# An antibody Fv against an InsJ-like helix-turn-helix protein

The binder covered the C-terminal part of its target: an arginine-rich loop, the helices on either side, and the last helix with its short tail. The target was the insertion element IS150 protein InsJ-like helix-turn-helix domain-containing protein from Eubacteriales, possibly just one domain of it.

Target sequence: MYSYEERMKAIELYIKYDRSIADTIRELGYPSRGALARWYKEYQKNGCLRRSYERKNHKYSLEEKKAAVDYYLEHGRRLRRTIRAMGYPSVAALTKWIDALYLAP

Starting Fv: VH: EVQLVQSGAEVKKPGASVKVSCKASGYTFTDYPMYWVRQAPGQGLEWIGEIILEYDKTNFNEKFKSRATLTVDTSTSTAYLELSSLRSEDTAVYYCAREGRIEYWGQGTLVTVSS VL: DIQMTQSPSSLSASVGDRVTITCKASQNVNRHLAWFQQKPGKAPKGLIYSASSLQSGVPSRFSGSGSGTDFTLTISSLQPEDFATYYCQQRLYVPNTFGQGTKVEIK

Modelled complex:
Amino acid sequence: MYSYEERMKAIELYIKYDRSIADTIRELGYPSRGALARWYKEYQKNGCLRRSYERKNHKYSLEEKKAAVDYYLEHGRRLRRTIRAMGYPSVAALTKWIDALYLAP
Amino acid sequence: EVQLVQSGAEVKKPGASVKVSCKASGYTFTDYPMYWVRQAPGQGLEWIGEIILEYDKTNFNEKFKSRATLTVDTSTSTAYLELSSLRSEDTAVYYCAREGRIEYWGQGTLVTVSS
Amino acid sequence: DIQMTQSPSSLSASVGDRVTITCKASQNVNRHLAWFQQKPGKAPKGLIYSASSLQSGVPSRFSGSGSGTDFTLTISSLQPEDFATYYCQQRLYVPNTFGQGTKVEIK
Repeated sequence: MYSYEERMKAIELYIKYDRSIADTIRELGYPSRGALARWYKEYQKNGCLRRSYERKNHKYSLEEKKAAVDYYLEHGRRLRRTIRAMGYPSVAALTKWIDALYLAP
Repeated sequence: EVQLVQSGAEVKKPGASVKVSCKASGYTFTDYPMYWVRQAPGQGLEWIGEIILEYDKTNFNEKFKSRATLTVDTSTSTAYLELSSLRSEDTAVYYCAREGRIEYWGQGTLVTVSS
Repeated sequence: DIQMTQSPSSLSASVGDRVTITCKASQNVNRHLAWFQQKPGKAPKGLIYSASSLQSGVPSRFSGSGSGTDFTLTISSLQPEDFATYYCQQRLYVPNTFGQGTKVEIK
């Protein structure tokens, strides 16, 4: 996955080159033509790109788990709102972490 | 406007059960945890338990776990606390509360247990 | 269970006084601490959540501070409507235990 900064750099260059996919990719060396087109469509629609992509099949650090549970506890104990705000994890994962961290004396 | 309206006062004999209701309005009932607290006359606040509706989890103070039941009726947005095998020391005002960034409490339900 | 110990148990103060109430947790509860005000015959009213965040509609003379095990509620200039009992509550561990309360009385 490309970072937010890498994706925005590509969009800025794409606009600079009169929406030439070929010229943009030729200069940057990334991304695929399909990815650039998709990022630009998202940018046009929203005025920005989504800041994060959830990585599939990765393990979360204790710090990431604690951050999500702390957010949940500090923001009214709203499970799905926490996931939207943080950009991770799944509903199943967060409930497991809450039960493990909140109930574990 | 968020409101939690509780059922009226109850007088019970030792060994009986009581079921206190808490009707919620003004918000999405299933989005927030509901918890229960009691306060014996002249005493402090004691946390009984909670139901986390967003993922169907109930947590209890171990002191009450064998005698307390927390249920809801989502069609009426109403939470219930049932306490069985009542003793005189269960005489208290019972409160429901909705946790959130803004805290809301019911008006309280006096349960008196006397022989 | 986490024990929450408030100090003092009661105090007498005059209108305009600065009032400080402390709450000590028997274990680290991070910032997951709330403060409540209760007047006789009434339900508790939330004042502070997450140690230092004011609930909506709470006057700015109320402030909270602390993290971990040591927490403080401060009323910068006591008003007539502030004579009440104050409770802290930890919200990290089940059961979400309350302090024993601090009664603030008129001198």

All structures and mutation effects here were inferred from computed models, and none was measured. Binder residues carry H: (heavy) or L: (light), and unprefixed residues are the target's. Numbering is sequential along each chain rather than following an antibody scheme. Each mutant was made from, and compared with, the best design up to that point, called the parent.

## 1. H:P33D

H:P33, in CDR-H1, packed against R77 in the target's loop. Basically, H:P33D pushed predicted binding downward. The mutant had no reliable pose. Aspartate might seem a natural partner for arginine, but H:E50 and H:E99 already paired with R77, and another acid may have crowded them with like charge.

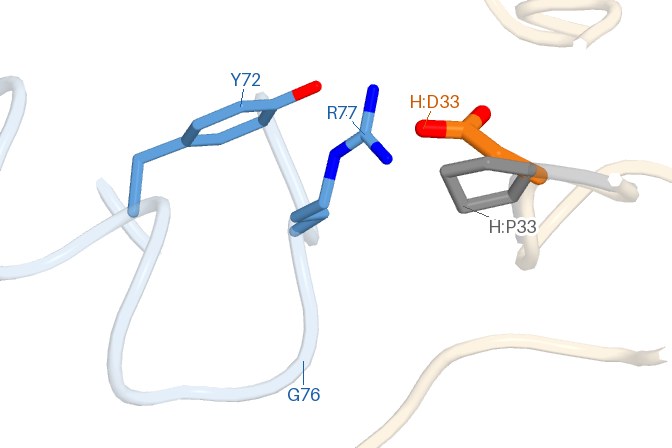
H:P33D overlaid on the parent's pose near Y72, G76 and R77, with the old side chain gray, the new one orange and target residues blue. The close-ups each come from a single predicted structure, whose polar contacts are dashed; some don't hold up in repeat predictions, and the text doesn't count them.

## 2. H:E54Y

H:E54, in CDR-H2, formed a salt bridge with R80, packed against L79 and hydrogen-bonded to the backbone of both. H:E54Y was classed as lowering predicted affinity. Its placement was too uncertain to read contacts from. Glutamate can accept backbone hydrogen bonds at the start of a helix while pairing with an arginine, a combination that tyrosine probably could not replace.

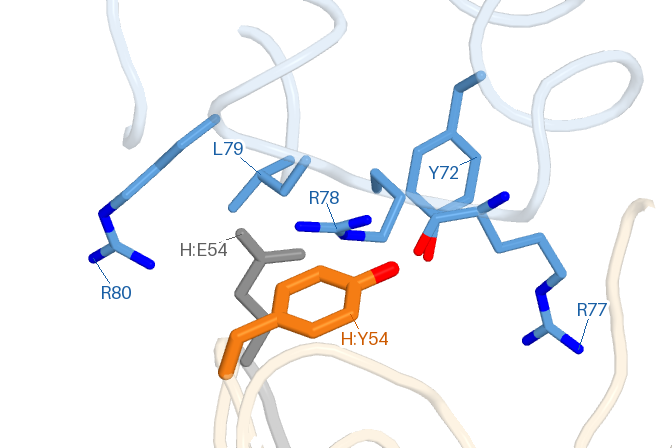
H:E54Y overlaid on the parent's pose beside Y72 and R77 through R80.

## 3. H:P33A+H:E99L

Both old residues lay against R77, and H:E99, in CDR-H3, also formed a salt bridge with it. With these mutations in the binder, predicted binding went down, and no dependable pose emerged. Losing the charge pair was a plausible cause, but alanine also offered less packing surface, and the two effects could not be separated.

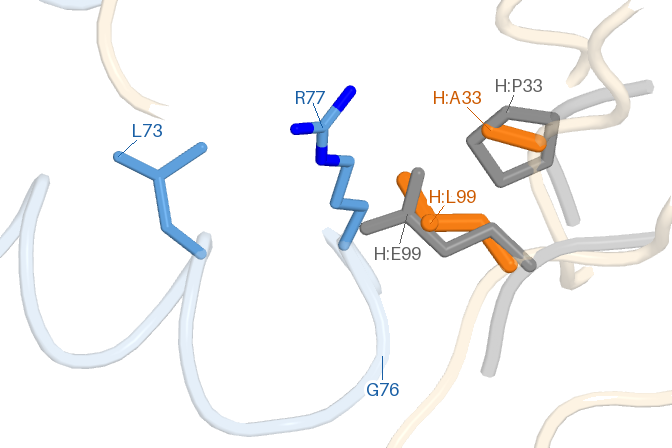
H:P33A+H:E99L with L73, G76 and R77.

## 4. H:R101E+L:L92Q

H:R101, in CDR-H3, rested against H75, while L:L92, in CDR-L3, only grazed L73 and Y102. The pair pushed predicted binding upward, and this mutant became the parent.

H:E101 still rested against H75, and L:Q92 lightly brushed D70, L73, L101 and Y102. Replacing a positive charge with a negative one may have suited the arginine-rich surface nearby. However, no new salt bridge appeared, and neither mutation was tested alone.

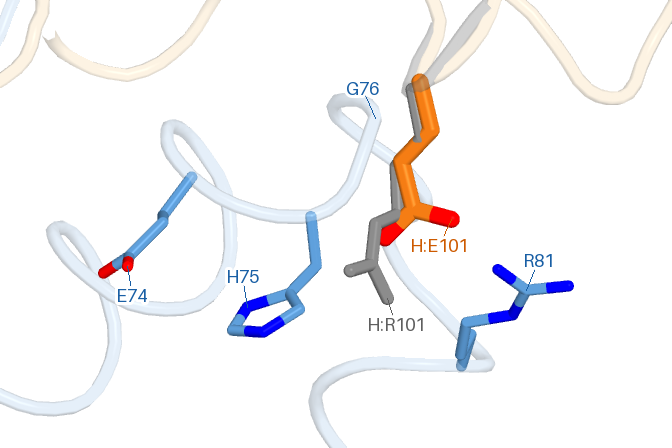
H:R101E with E74, H75, G76 and R81.

## 5. H:Y55W

H:Y55, in CDR-H2, packed against L79 and T95 and hydrogen-bonded to D99. H:Y55W was rated affinity-lowering in the prediction.

Tryptophan touched L79, T95, I98 and D99 but lacked the hydrogen bond. L:N96 and the L:R91 backbone gained hydrogen bonds to R77, while H:D31 lost its backbone bond to R78 and H:E101 left H75. The larger ring apparently shifted the interface without making up for the missing hydroxyl.

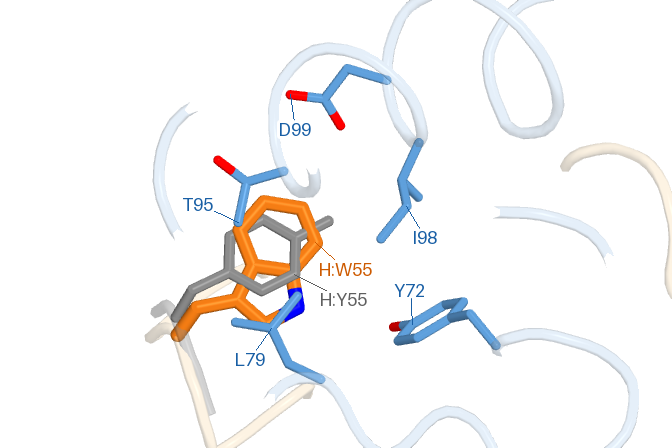
H:Y55W among Y72, L79, T95, I98 and D99.

## 6. H:P33D

The aspartate mutation was repeated in the current parent, where H:P33 still lay against R77. Predicted binding dropped sharply, and again the pose was unreliable. The result in both backgrounds suggested that this position was poorly suited to an acid.

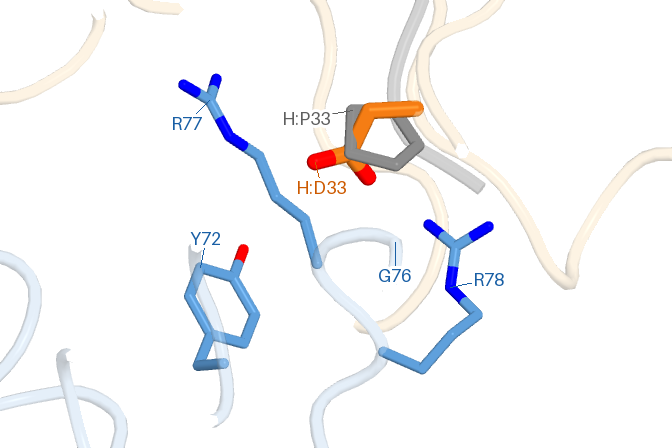
H:P33D with Y72, G76, R77 and R78.

## 7. L:R91D

L:R91, in CDR-L3, made only glancing contact with L73 and Y102. L:R91D pushed predicted binding steeply downward and left no trustworthy pose. Those faint contacts did not explain the loss. The arginine may have supported the binder's own loops or balanced its nearby acids.

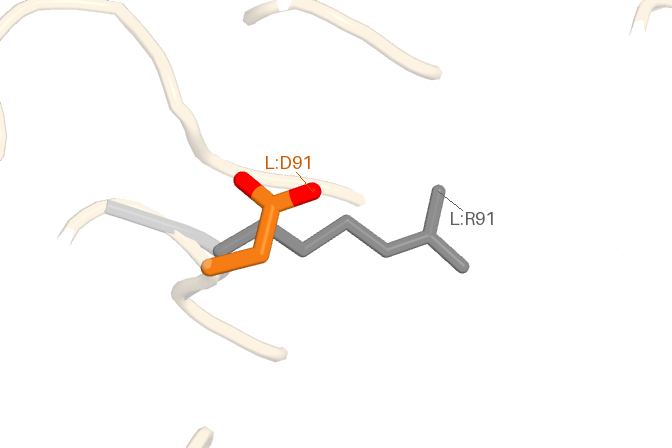
L:R91D overlaid on the parent's pose, with no target residue near enough to draw.

## 8. L:H32Q

L:H32, in CDR-L1, hydrogen-bonded to D70 and packed against D70, L73 and E74. L:H32Q was classed as roughly preserving predicted affinity, and the parent was kept.

Glutamine stayed against L73 and hydrogen-bonded to E74 instead, while L:S50 gained packing on E74. Trading one acidic partner for its neighbor on the helix seemed to be an even exchange.

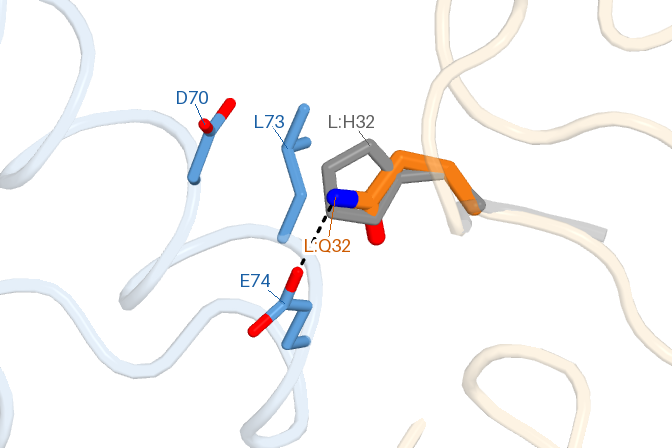
L:H32Q beside D70, L73 and E74.

## 9. H:P33V

Here valine replaced the proline that packed against R77. With H:P33V in the binder, predicted binding went up, and the mutant became the parent.

Valine also packed against R77, while H:Y55 lost its contact with L79. No added contact accounted for the gain. A compact, branched, nonpolar side chain may simply have fitted the arginine better than proline, without bringing in aspartate's charge.

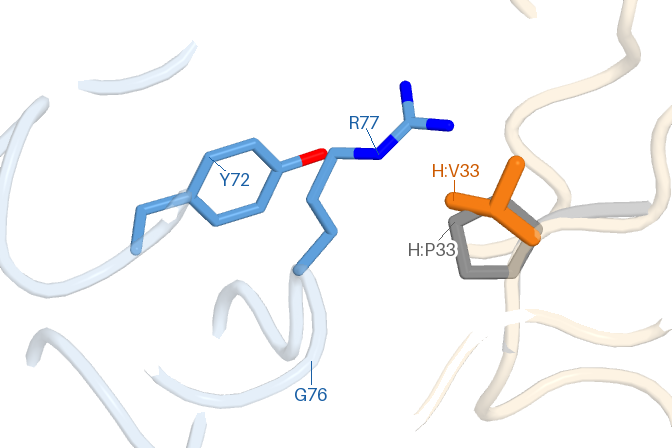
H:P33V with Y72, G76 and R77.

## 10. H:K57R+L:Y49F

H:K57, in CDR-H2, lightly touched D99 and L103, and the framework residue L:Y49 just reached E74. Together, the mutations left predicted binding about where it was, and neither was kept.

H:R57 formed a salt bridge with D99, and L:F49 remained marginal. H:Y55 regained L79 but lost its hydrogen bond to D99, while L:Q92 bonded to the L101 backbone. The gains and the loss may have cancelled, with D99 merely changing partners.

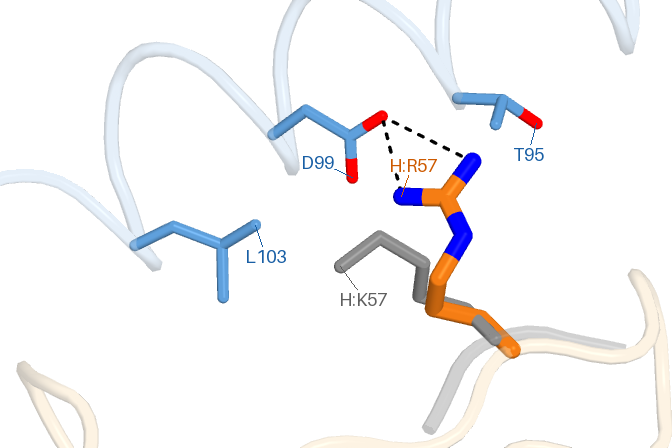
H:K57R with T95, D99 and L103.

## 11. L:V94A

L:V94, in CDR-L3, packed against Y102 and L103 and shared a backbone-to-backbone hydrogen bond with Y102. L:V94A was rated affinity-enhancing in the prediction and became the parent.

Alanine kept both the bond and the packing with Y102 but gave up L103. The backbone was probably what mattered here, and a smaller side chain may have let it settle more comfortably against the end of the helix.

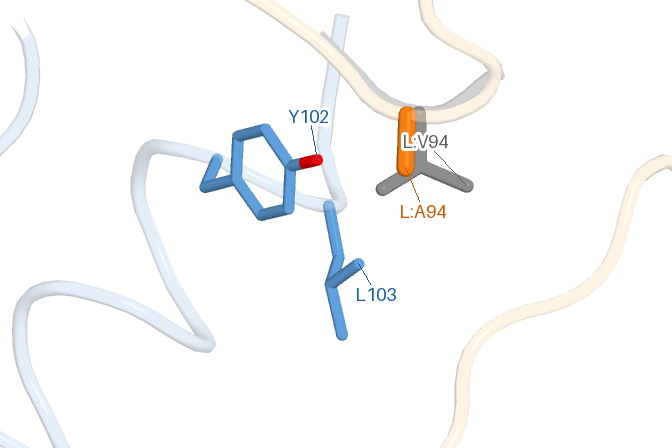
L:V94A beside Y102 and L103.

## 12. H:E54Y+L:R91Q

H:E54 packed against R78 and L79, bonded to the L79 and R80 backbone, and paired with the charge of R80. L:R91 skimmed L73 and Y102. With both replaced, predicted binding fell a long way.

H:Y54 packed against Y72 and L79 and hydrogen-bonded to Y72 and the R77 backbone, leaving R80 behind. L:Q91 stayed peripheral. H:D31 lost its backbone bond to R78, and H:Y55 lost its packing on I98. H:E54Y had been unfavorable alone and likely contributed, but the share due to L:R91Q was unknown.

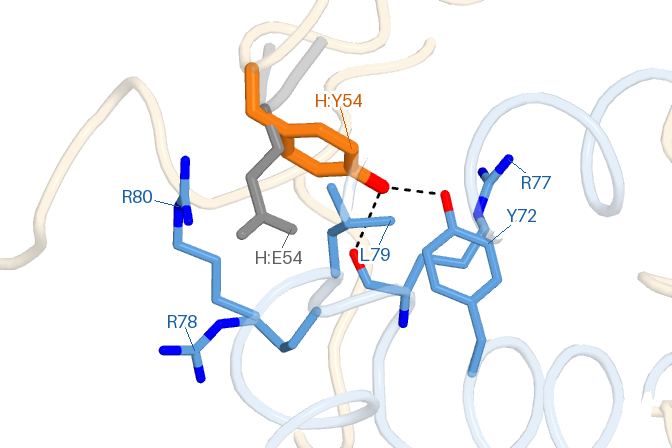
H:E54Y with Y72 and R77 through R80.

## 13. H:E50Y

H:E50, in CDR-H2, formed a salt bridge with R77 and both packed against and hydrogen-bonded to Y102. H:E50Y pushed predicted binding far downward.

Tyrosine retained only the Y102 packing. H:Y55 left I98 and its D99 bond for V91, and H:D31 lost its backbone bond to R78. H:K57 paired with D99 and L:Y93 reached L101, evidently without compensating. The glutamate's link between the target's loop and last helix seemed hard to replace.

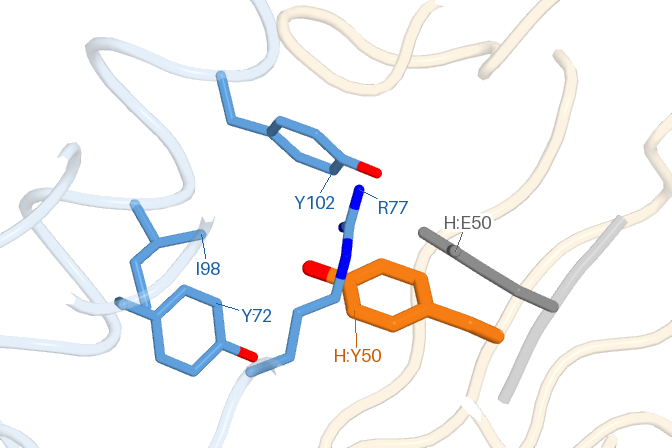
H:E50Y among Y72, R77, I98 and Y102.

## 14. H:E54L

Leucine replaced the glutamate that held R80 and the adjoining backbone. H:E54L was classed as strongly lowering predicted affinity.

H:L54 packed against L79 and R80 but made no salt bridge or hydrogen bond. The H:D31 backbone bond to R78 and the H:Y55 contact with I98 disappeared too. Together with the tyrosine mutants, this suggested that the site needed the carboxylate more than it needed packing.

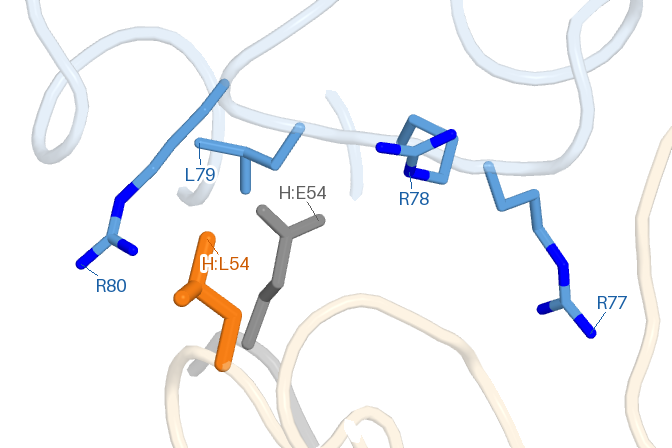
H:E54L with R77, R78, L79 and R80.

## 15. H:K57H

H:K57 sat at the edge of the interface, barely reaching D99 and L103. With histidine there, predicted binding went down.

H:H57 made the same faint contacts, and H:E54 gained a hydrogen bond from its own backbone to R80, so contacts did not explain the decline. A long, positive side chain may have helped near D99, consistent with arginine being tolerated in mutant 10.

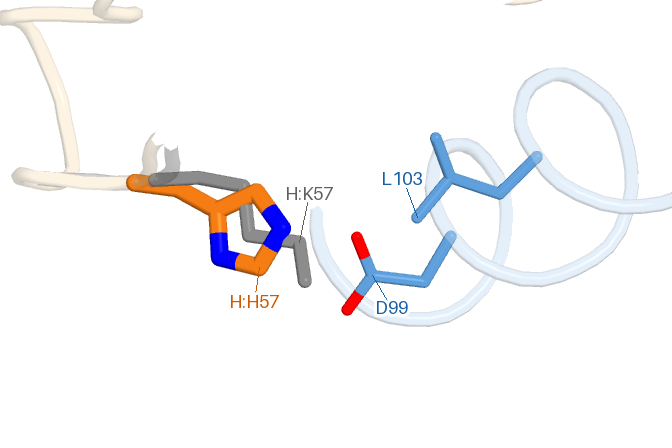
H:K57H near D99 and L103.

## 16. L:Y49E

The framework residue L:Y49 had only a marginal contact with E74. Basically, L:Y49E left predicted binding about level, and the parent was kept.

Glutamate was equally marginal, and L:S50 gained packing on E74. Since phenylalanine had also been tolerated as part of a pair, the position was probably too peripheral to matter much.

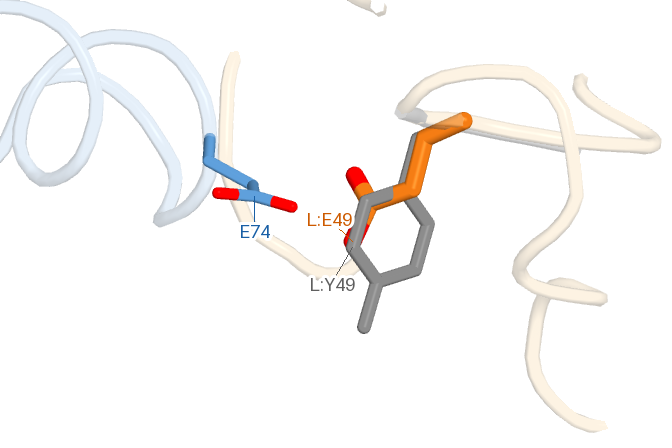
L:Y49E near E74.

## Final design and what the target wanted

The best design was mutant 11, carrying H:P33V+H:R101E+L:L92Q+L:V94A. It had a confidently modelled interface and far better predicted binding than the starting Fv.

Final Fv: VH: EVQLVQSGAEVKKPGASVKVSCKASGYTFTDYVMYWVRQAPGQGLEWIGEIILEYDKTNFNEKFKSRATLTVDTSTSTAYLELSSLRSEDTAVYYCAREGEIEYWGQGTLVTVSS VL: DIQMTQSPSSLSASVGDRVTITCKASQNVNRHLAWFQQKPGKAPKGLIYSASSLQSGVPSRFSGSGSGTDFTLTISSLQPEDFATYYCQQRQYAPNTFGQGTKVEIK

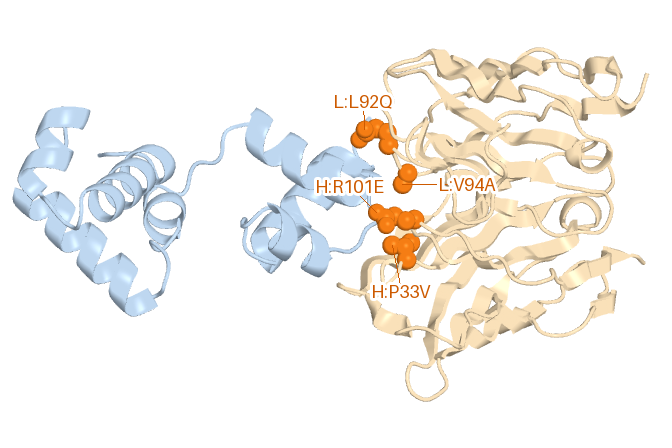
The final complex, with the target pale blue, the binder pale orange and side chains differing from the start as orange spheres.

The predictions favored well-placed acids around the target's arginines. H:E50 and H:E99 paired with R77, H:D31 with R78, and H:E54 with R80 and its neighboring backbone. The evidence was clearest for glutamate at H:50 and H:54. Beside R77, position H:33 did best with nonpolar valine.

Along the last helix, the models preferred tyrosine to tryptophan at H:55, where it packed against T95 and I98 and bonded to D99. They also favored a long basic residue at H:57 and a small one at L:94, against Y102. Polar histidine or glutamine served at L:32, and L:49 was permissive. H:E101 and L:Q92 were supported only as a pair.

The predictions argued against aspartate at H:33 or L:91, and against trading the salt-bridging glutamates for aromatic or aliphatic side chains, even where these offered new packing.